An aspartate on a helix of bacterial acylphosphatase, the target, marked this binding site, where it faced positively charged side chains of the starting nanobody. The site ran from that helix across a loop to a neighbouring strand.

Target sequence: MAEVAFEVLVTGRVQGVWFRQSTCDQARVEGVLGWVRNLPDGNVAAWLQGEDAAVERLHDWLHSGPPQARVDEVRAQARRPDPDLESFEIRD

Starting nanobody: QLQLVESGGGLVQAGGSMRLSCAASGTYDLYSMGWHRQAPGKQRELVAKIRGATIRYDDSVKGRFTISRDNTKNTVYLQMNSLKVEDTAVYYCAAILPTPDLRTYWGQGTQVTVSS

Computed backbone of the complex, before any changes:
């Protein structure tokens, strides 16, 4: 029942490997709201929001990512849920 | 600094059993502990995870593998039964610390080889 939110940083070889699209696809499967974007430093940032178990499944998936990614680290900071989120989107 | 020490890997015949252990150093209050595996040429993937009273398994190991945790020793175990050749992988212990942010720490890995 309780909604959780995390702001996530993913490091490694995570840009140019379909990471954002794959994350969006996985988020939609899990029913997670938020966004994913590439950062100028080569990392990927994301916002994961939803049911605790669904967010945990997506957080776990991010440790692997799509087949061509090499994920070195996933860091997640708890945040207050954003009541305005209605979907999961790729942002630039 | 959190350190994870795995033990218990090795060679086993298909259909056999093996038990992995992972001890976490120090007095840390761990958010979760679990096991991942990486088969040759594949990505590391979750096998089993325990967080509080909640346990999750990858579908490929349900009914064959059992994760348990001894909180008094900060130790997690993976009992692997009915082993298959496709279970061959390096198995990594993983633990998540909650402070200041959720960060995953990994062991060095232990090889499990299942021969036909």
């Amino acid at each position: 029942m309780a909604e959780v939110a995390f702001e996530v940083l993913v490091t490694g070889r995570v840009q140019g490997v379909w990471f954002r699209q794959s994350t969006c696809d996985q988020a939609r499967v899990e029913g997670v709201l938020g966004w994913v974007r590439n950062l100028p430093d080569g990392n990927v940032a994301a916002w994961l929001q939803g049911e605790d178990a669904a967010v945990e499944r997506l957080h776990d998936w991010l440790h692997s990512g799509p087949p061509q990614a090499r994920v070195d680290e996933v860091r997640a900071q708890a945040r207050r849920p954003d009541p305005d989120l209605e979907s999961f989107e790729i942002r630039d | 600094q959190l350190q994870l020490v795995e033990s218990g890997g090795g060679l086993v015949q298909a259909g056999g059993s093996m038990r992995l252990s992972c001890a976490a150093s120090g007095t840390y209050d761990l958010y979760s502990m679990g096991w991942h595996r990486q088969a040759p040429g594949k990505q590391r993937e979750l096998v089993a995870k325990i967080r509080g009273a909640t346990i999750r398994y990858d579908d490929s190991v349900k009914g064959r593998f059992t994760i348990s945790r001894d909180n008094t020793k900060n130790t997690v175990y993976l009992q692997m039964n009915s082993l298959k050749v496709e279970d061959t992988a390096v198995y990594y212990c993983a633990a998540i610390l909650p402070t200041p942010d959720l960060r995953t720490y990994w062991g060095q890995g232990t090889q499990v080889t299942v021969s036909s």

However plausible they seem, all structures and binding effects described here were computed, and none was measured. Numbering is sequential along each chain and follows no antibody scheme.

In the starting model, the binder's CDR2 loop met the target's helix at Asp52, Glu56 and that aspartate, Asp60. CDR3 lay along the target's strand around Ala76, while framework residues Gln43 and Arg44 hydrogen-bonded near the helix's end. Each candidate was made from, and compared with, the working design, meaning the best one up to that point.

When p.Gly52Tyr was applied in CDR2, predicted binding weakened sharply. The binder's Gly52 had made no lasting contact with the target, and the tyrosine candidate could not be placed reliably, so contacts did not explain the loss. Glycine permits backbone shapes that other residues resist, and the loop may have needed one of them.

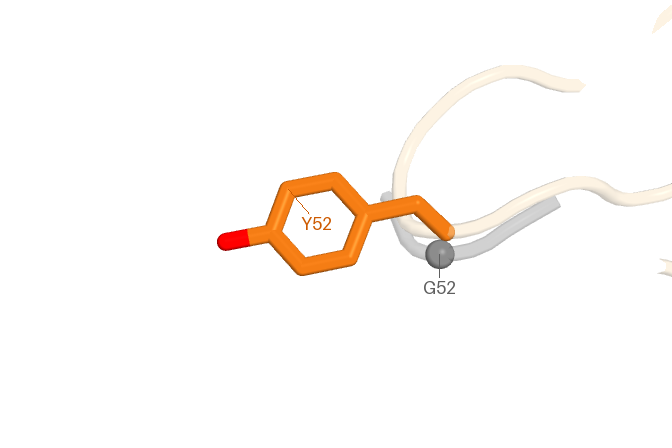
Binder replacement p.Gly52Tyr, with the old residue in gray and the new in orange; target residues, otherwise blue, were too distant to be drawn. These views use one predicted model apiece and draw its polar contacts as dashes; the discussion ignores those that don't recur across predictions.

The candidate with p.Arg56Phe in CDR2 and p.Asp101Leu in CDR3 had greatly diminished binding in the prediction. The binder's Arg56 had formed a salt bridge with target Asp60 and rested against target Arg57, while its Asp101 had touched target Gln77. No dependable complex emerged. Phenylalanine cannot supply a salt bridge, a plausible cost, but the effects of the two replacements could not be separated.

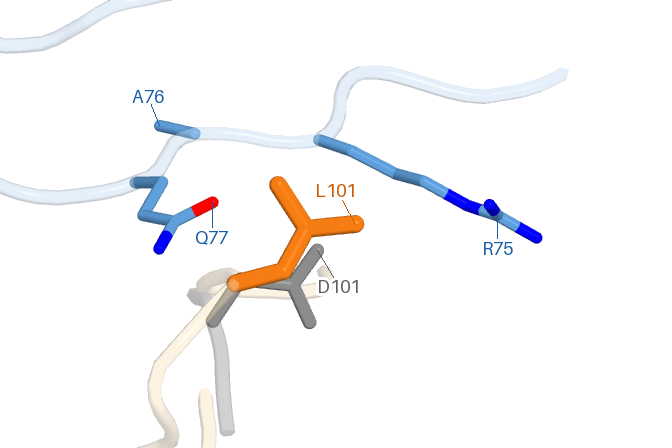
Binder replacement p.Asp101Leu beside target Arg75, Ala76 and Gln77.

The computed outcome of p.Lys49His with p.Arg51Asn, both in CDR2, was a large loss of target engagement. The binder's Lys49 had paired with target Glu56 and Asp60, and its Arg51 with target Asp52 and Glu56. The new binding arrangement was uncertain. Histidine is mostly uncharged at neutral pH and asparagine is short and neutral, so the acidic helix was probably left short of partners.

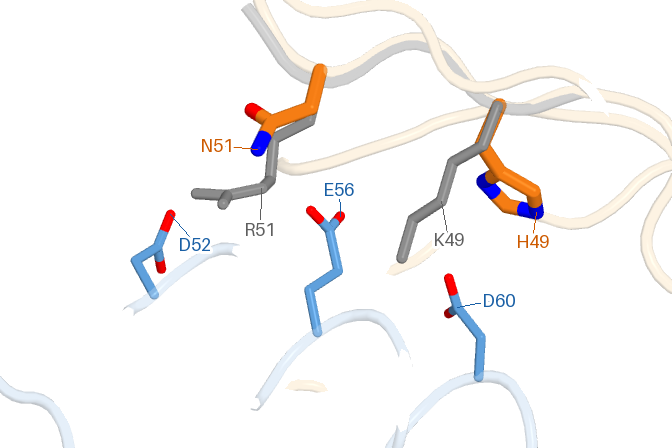
Replacements p.Lys49His and p.Arg51Asn, laid onto the earlier design's pose, with target Asp52, Glu56 and Asp60.

With p.Arg51Tyr in CDR2 and p.Arg103His in CDR3, the hold on the target was expected to weaken greatly. The binder's Arg51 had reached the helix carboxylates, and its Arg103 had bridged to target Glu73 while lying against the similarly charged target Arg75. The candidate found no convincing position. Any relief of that repulsion seemed to be outweighed, perhaps by the loss of charge pairing on helix and strand.

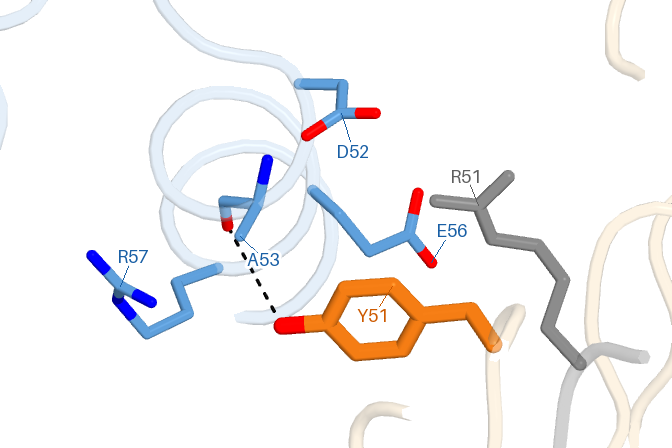
Binder replacement p.Arg51Tyr with target Asp52, Ala53, Glu56 and Arg57.

For the candidate carrying p.Arg56Lys and p.Leu102Tyr, modelled binding was much diminished. The binder's Leu102, in CDR3, had nestled against target Phe6 and Ala76 and shared a backbone hydrogen bond with the latter. The new contacts could not be trusted. Tyrosine may have been too bulky there, or lysine, although still positive, may have reached target Asp60 less well than arginine had.

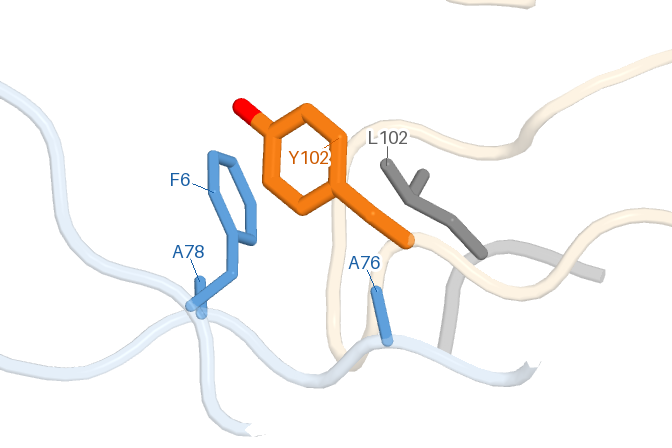
Binder replacement p.Leu102Tyr near target Phe6, Ala76 and Ala78.

The predicted result of combining p.Arg51Tyr with p.Thr104Pro was a steep fall in engagement. The binder's Thr104, in CDR3, had leaned on target His63 and hydrogen-bonded to it. Proline lacks a hydroxyl and constrains the backbone, while tyrosine lacks the charge that Arg51 had offered target Asp52 and Glu56. Either could have been why the complex was poorly defined.

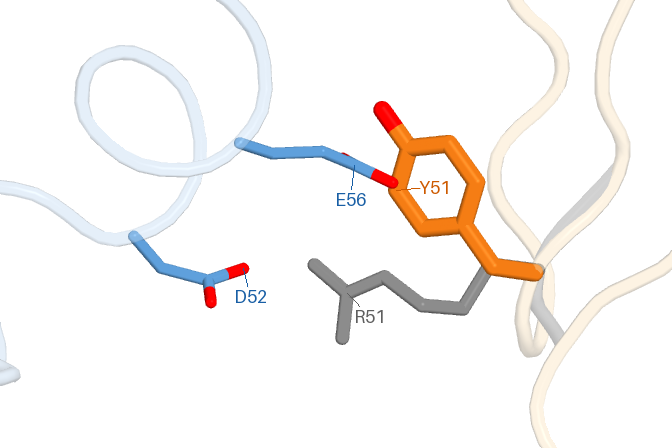
Replacement p.Arg51Tyr, superimposed on the earlier design's pose, with target Asp52 and Glu56.

When p.Asp101Ser and p.Leu102Ile were applied together, computed binding became far weaker. These CDR3 neighbours had covered target Gln77, Phe6 and Ala76, and their successors had no reliable placement. Isoleucine is the same size as leucine but branches closer to the backbone, which might have disturbed the pairing with the target's strand. The serine's share remained unknown.

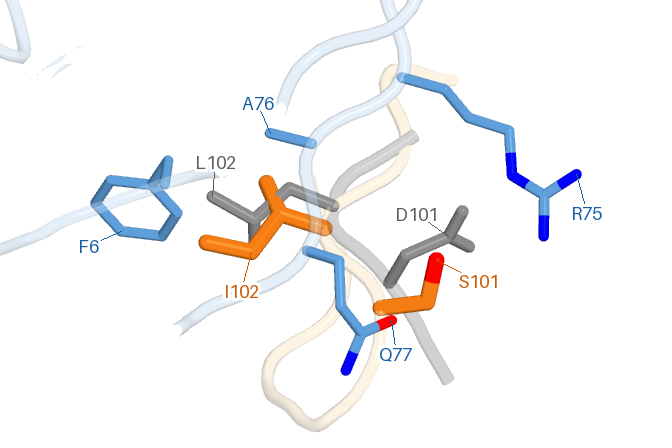
Binder replacements p.Leu102Ile and p.Asp101Ser with target Phe6, Arg75, Ala76 and Gln77.

Another candidate combined p.Arg56Asn and p.Thr104Ser; its predicted binding dropped heavily. Asparagine could not reproduce the salt bridge from binder Arg56 to target Asp60. Serine kept a hydroxyl but lacked threonine's methyl group, which may have helped the fit against target His63. Without a credible model of the complex, both explanations stayed tentative.

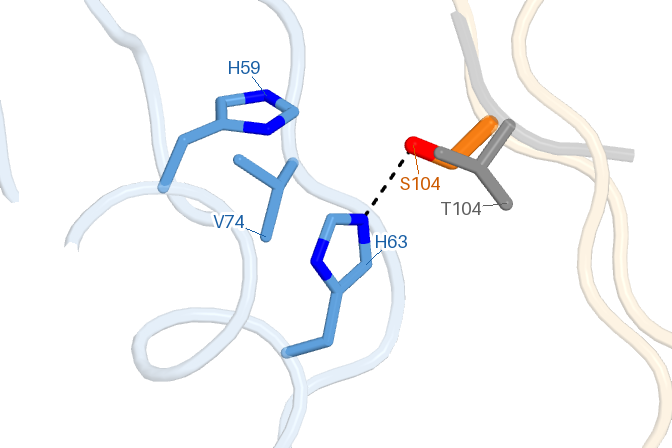
Binder replacement p.Thr104Ser among target His59, His63 and Val74.

The outcome of p.Asp101Asn with p.Leu102Ile for modelled engagement was a large loss. Whether the old contacts with target Gln77, Phe6 and Ala76 survived could not be established. Asparagine preserves roughly the shape of aspartate, so suspicion fell on the recurring isoleucine, although it had not been tested alone.

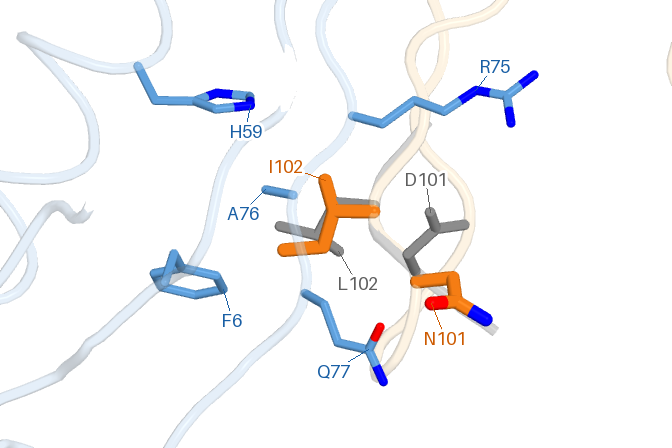
Binder replacements p.Leu102Ile and p.Asp101Asn with target Phe6, His59, Arg75, Ala76 and Gln77.

When p.Thr99Ser was applied in CDR3, binding was expected to persist about unchanged. Neither threonine nor serine touched the target consistently, so the missing methyl group apparently mattered little here. The replacement was not kept, and the starting nanobody remained the working design.

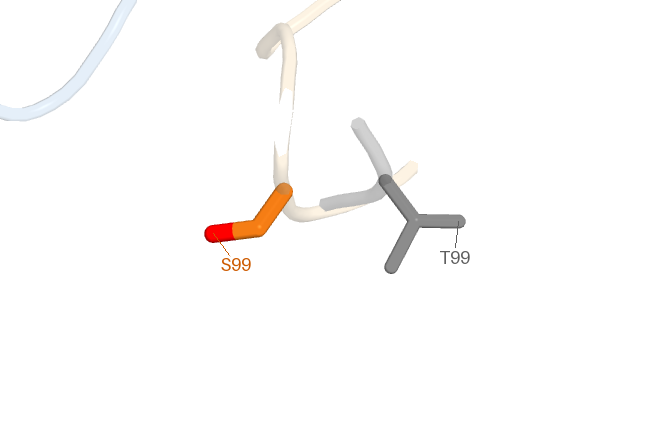
Binder replacement p.Thr99Ser, with no target residue near enough to be drawn.

In the candidate bearing only p.Arg51His, predicted binding was severely diminished. The binder's arginine had formed salt bridges with target Asp52 and Glu56, whereas the histidine version had no well-defined position on the target. This isolated the importance of Arg51. Together with the asparagine and tyrosine candidates, it suggested that this end of the helix called for a long, positive side chain.

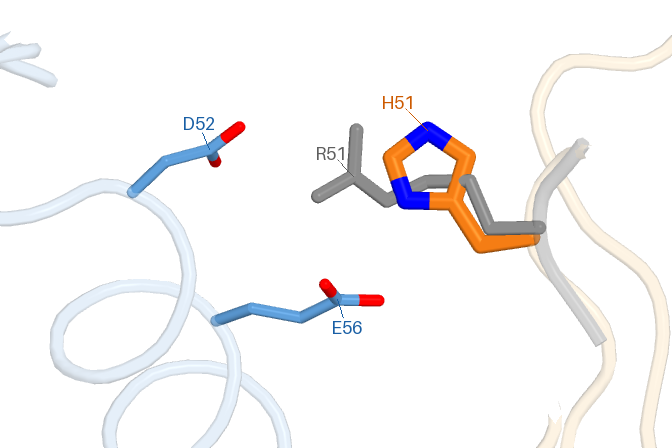
Binder replacement p.Arg51His opposite target Asp52 and Glu56.

The computed outcome of p.Asp101Met for engagement of the target was a large improvement. The binder's aspartate had rested only against target Gln77; methionine kept that contact and also lay against target Arg75. Its flexible, nonpolar chain probably suited the hydrocarbon stretches of those long side chains, and it costs less to withdraw from water than a carboxylate does. Leucine, serine and asparagine at this position had each come with a second replacement, which could have masked any benefit. This candidate became the working design.

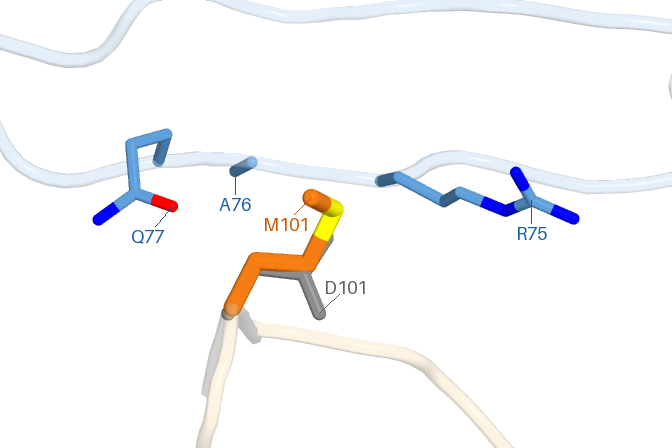
Binder replacement p.Asp101Met alongside target Arg75, Ala76 and Gln77.

Once p.Ile96Val was added to the design carrying Met101, predicted binding weakened. The binder's Ile96, in CDR3, had only grazed target His59, and the shorter valine made no sustained contact. Binder Arg103 also stopped resting against target Arg75. Isoleucine's extra carbon may have helped support the loop's shape, and the working design kept it.

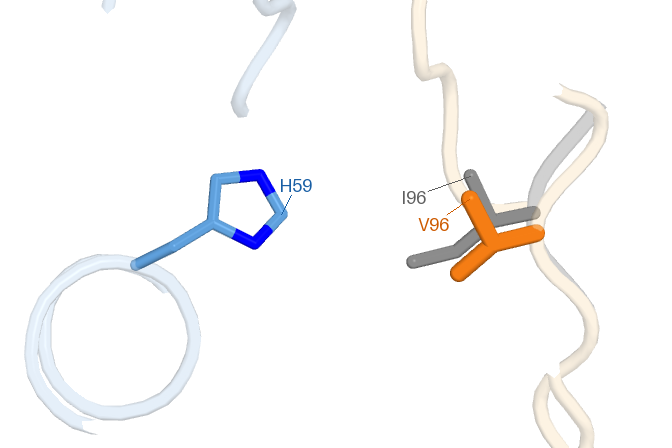
Binder replacement p.Ile96Val near target His59.

The candidate with p.Lys49Ser and p.Leu102Phe showed far poorer binding in the model. The binder's Lys49 had lain against target Glu56 and Asp60 and formed salt bridges with them, for which serine has neither the reach nor the charge. Phenylalanine may also have crowded the space that Leu102 occupied by target Phe6 and Ala76. The resulting complex was uncertain, and neither replacement could be blamed alone.

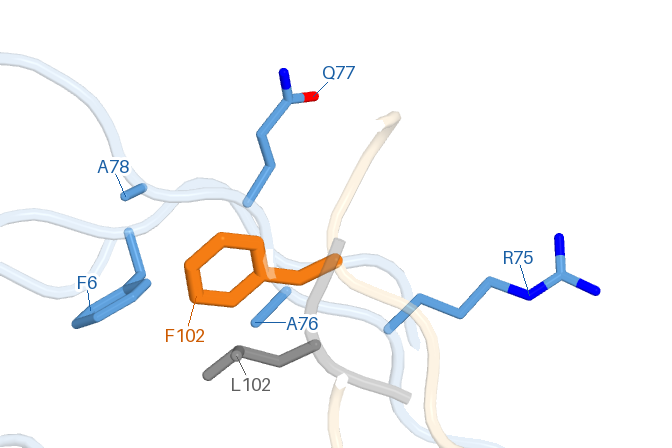
Binder replacement p.Leu102Phe with target Phe6, Arg75, Ala76, Gln77 and Ala78.

The effect of p.Leu102Met alone on predicted engagement was a large loss. Like leucine, the binder's methionine touched target Phe6 and Ala76 and kept the backbone hydrogen bond to Ala76, so the contacts did not account for the result. Leucine's compact, less flexible shape may simply have fitted better, an inference consistent with the isoleucine and aromatic candidates.

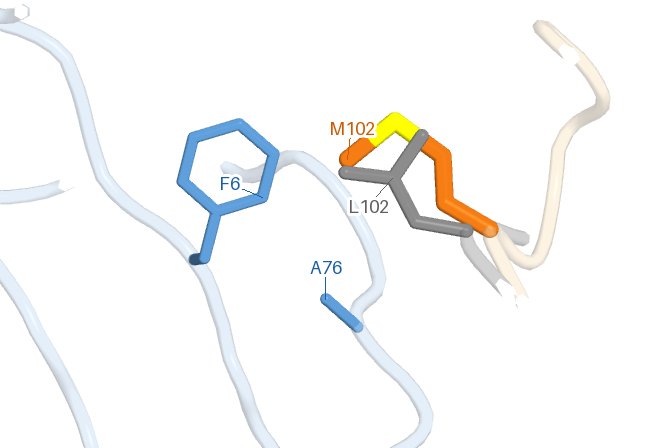
Binder replacement p.Leu102Met beside target Phe6 and Ala76.

When p.Ile55Thr in CDR2 and p.Pro98Asp in CDR3 were applied, binding was predicted to strengthen. Neither position held a contact with the target before or after, but the interface shifted elsewhere. The binder's Pro100 gained a backbone hydrogen bond with target Ala78, and its Gln43 exchanged a hydrogen bond to the backbone of target Gly65 for one to that of Ala69. Binder Leu102 no longer pressed against target Ala76, nor binder Arg103 against target Arg75. The loops may have settled differently, extending the pairing along the strand, though neither replacement could be credited separately. Both were carried forward.

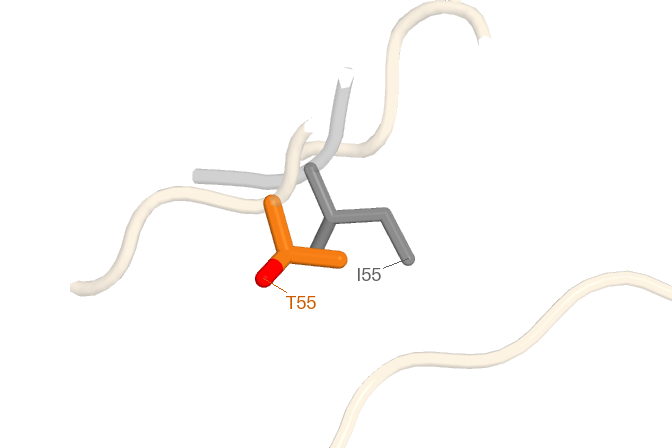
Binder replacement p.Ile55Thr, with no target residue within drawing distance.

The best design overall therefore carried p.Ile55Thr, p.Pro98Asp and p.Asp101Met. It was predicted to bind far better than the starting nanobody, and its interface was modelled with confidence.

Final nanobody: QLQLVESGGGLVQAGGSMRLSCAASGTYDLYSMGWHRQAPGKQRELVAKIRGATTRYDDSVKGRFTISRDNTKNTVYLQMNSLKVEDTAVYYCAAILDTPMLRTYWGQGTQVTVSS

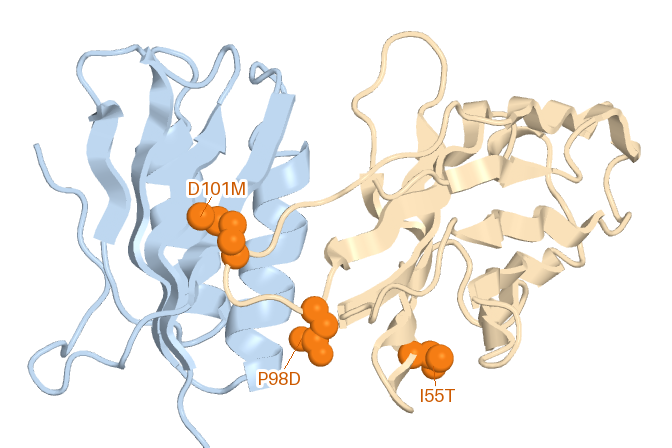
The whole final complex, with the target in pale blue, the binder in pale orange and the side chains from p.Ile55Thr, p.Pro98Asp and p.Asp101Met as orange spheres.

Taken together, the predictions favored long, positive side chains facing the target's acidic helix: binder Lys49 against Glu56 and Asp60, binder Arg51 against Asp52 and Glu56, and binder Arg56 against Asp60. The evidence was firmest for Arg51, the only one replaced alone. In the final model the framework added support, with Leu46 against target Asp60, and Gln43 and Arg44 hydrogen-bonding around target Ser64.

Along the target's strand, the predictions favored backbone pairing through binder Pro100 and Leu102, a flexible, nonpolar methionine at binder position 101, and specifically leucine against target Phe6. They also favored keeping the binder's Gly52 and Ile96 and introducing Thr55 and Asp98 together. The positive Arg103 opposite target Glu73 and the hydrogen-bonding Thr104 at target His63 appeared worth retaining, although each was changed only in combination. The changes to avoid, on these predictions, were removing positive charge from CDR2, placing a bulky residue at binder position 52, shortening Ile96 and reshaping Leu102, even with another hydrophobic side chain.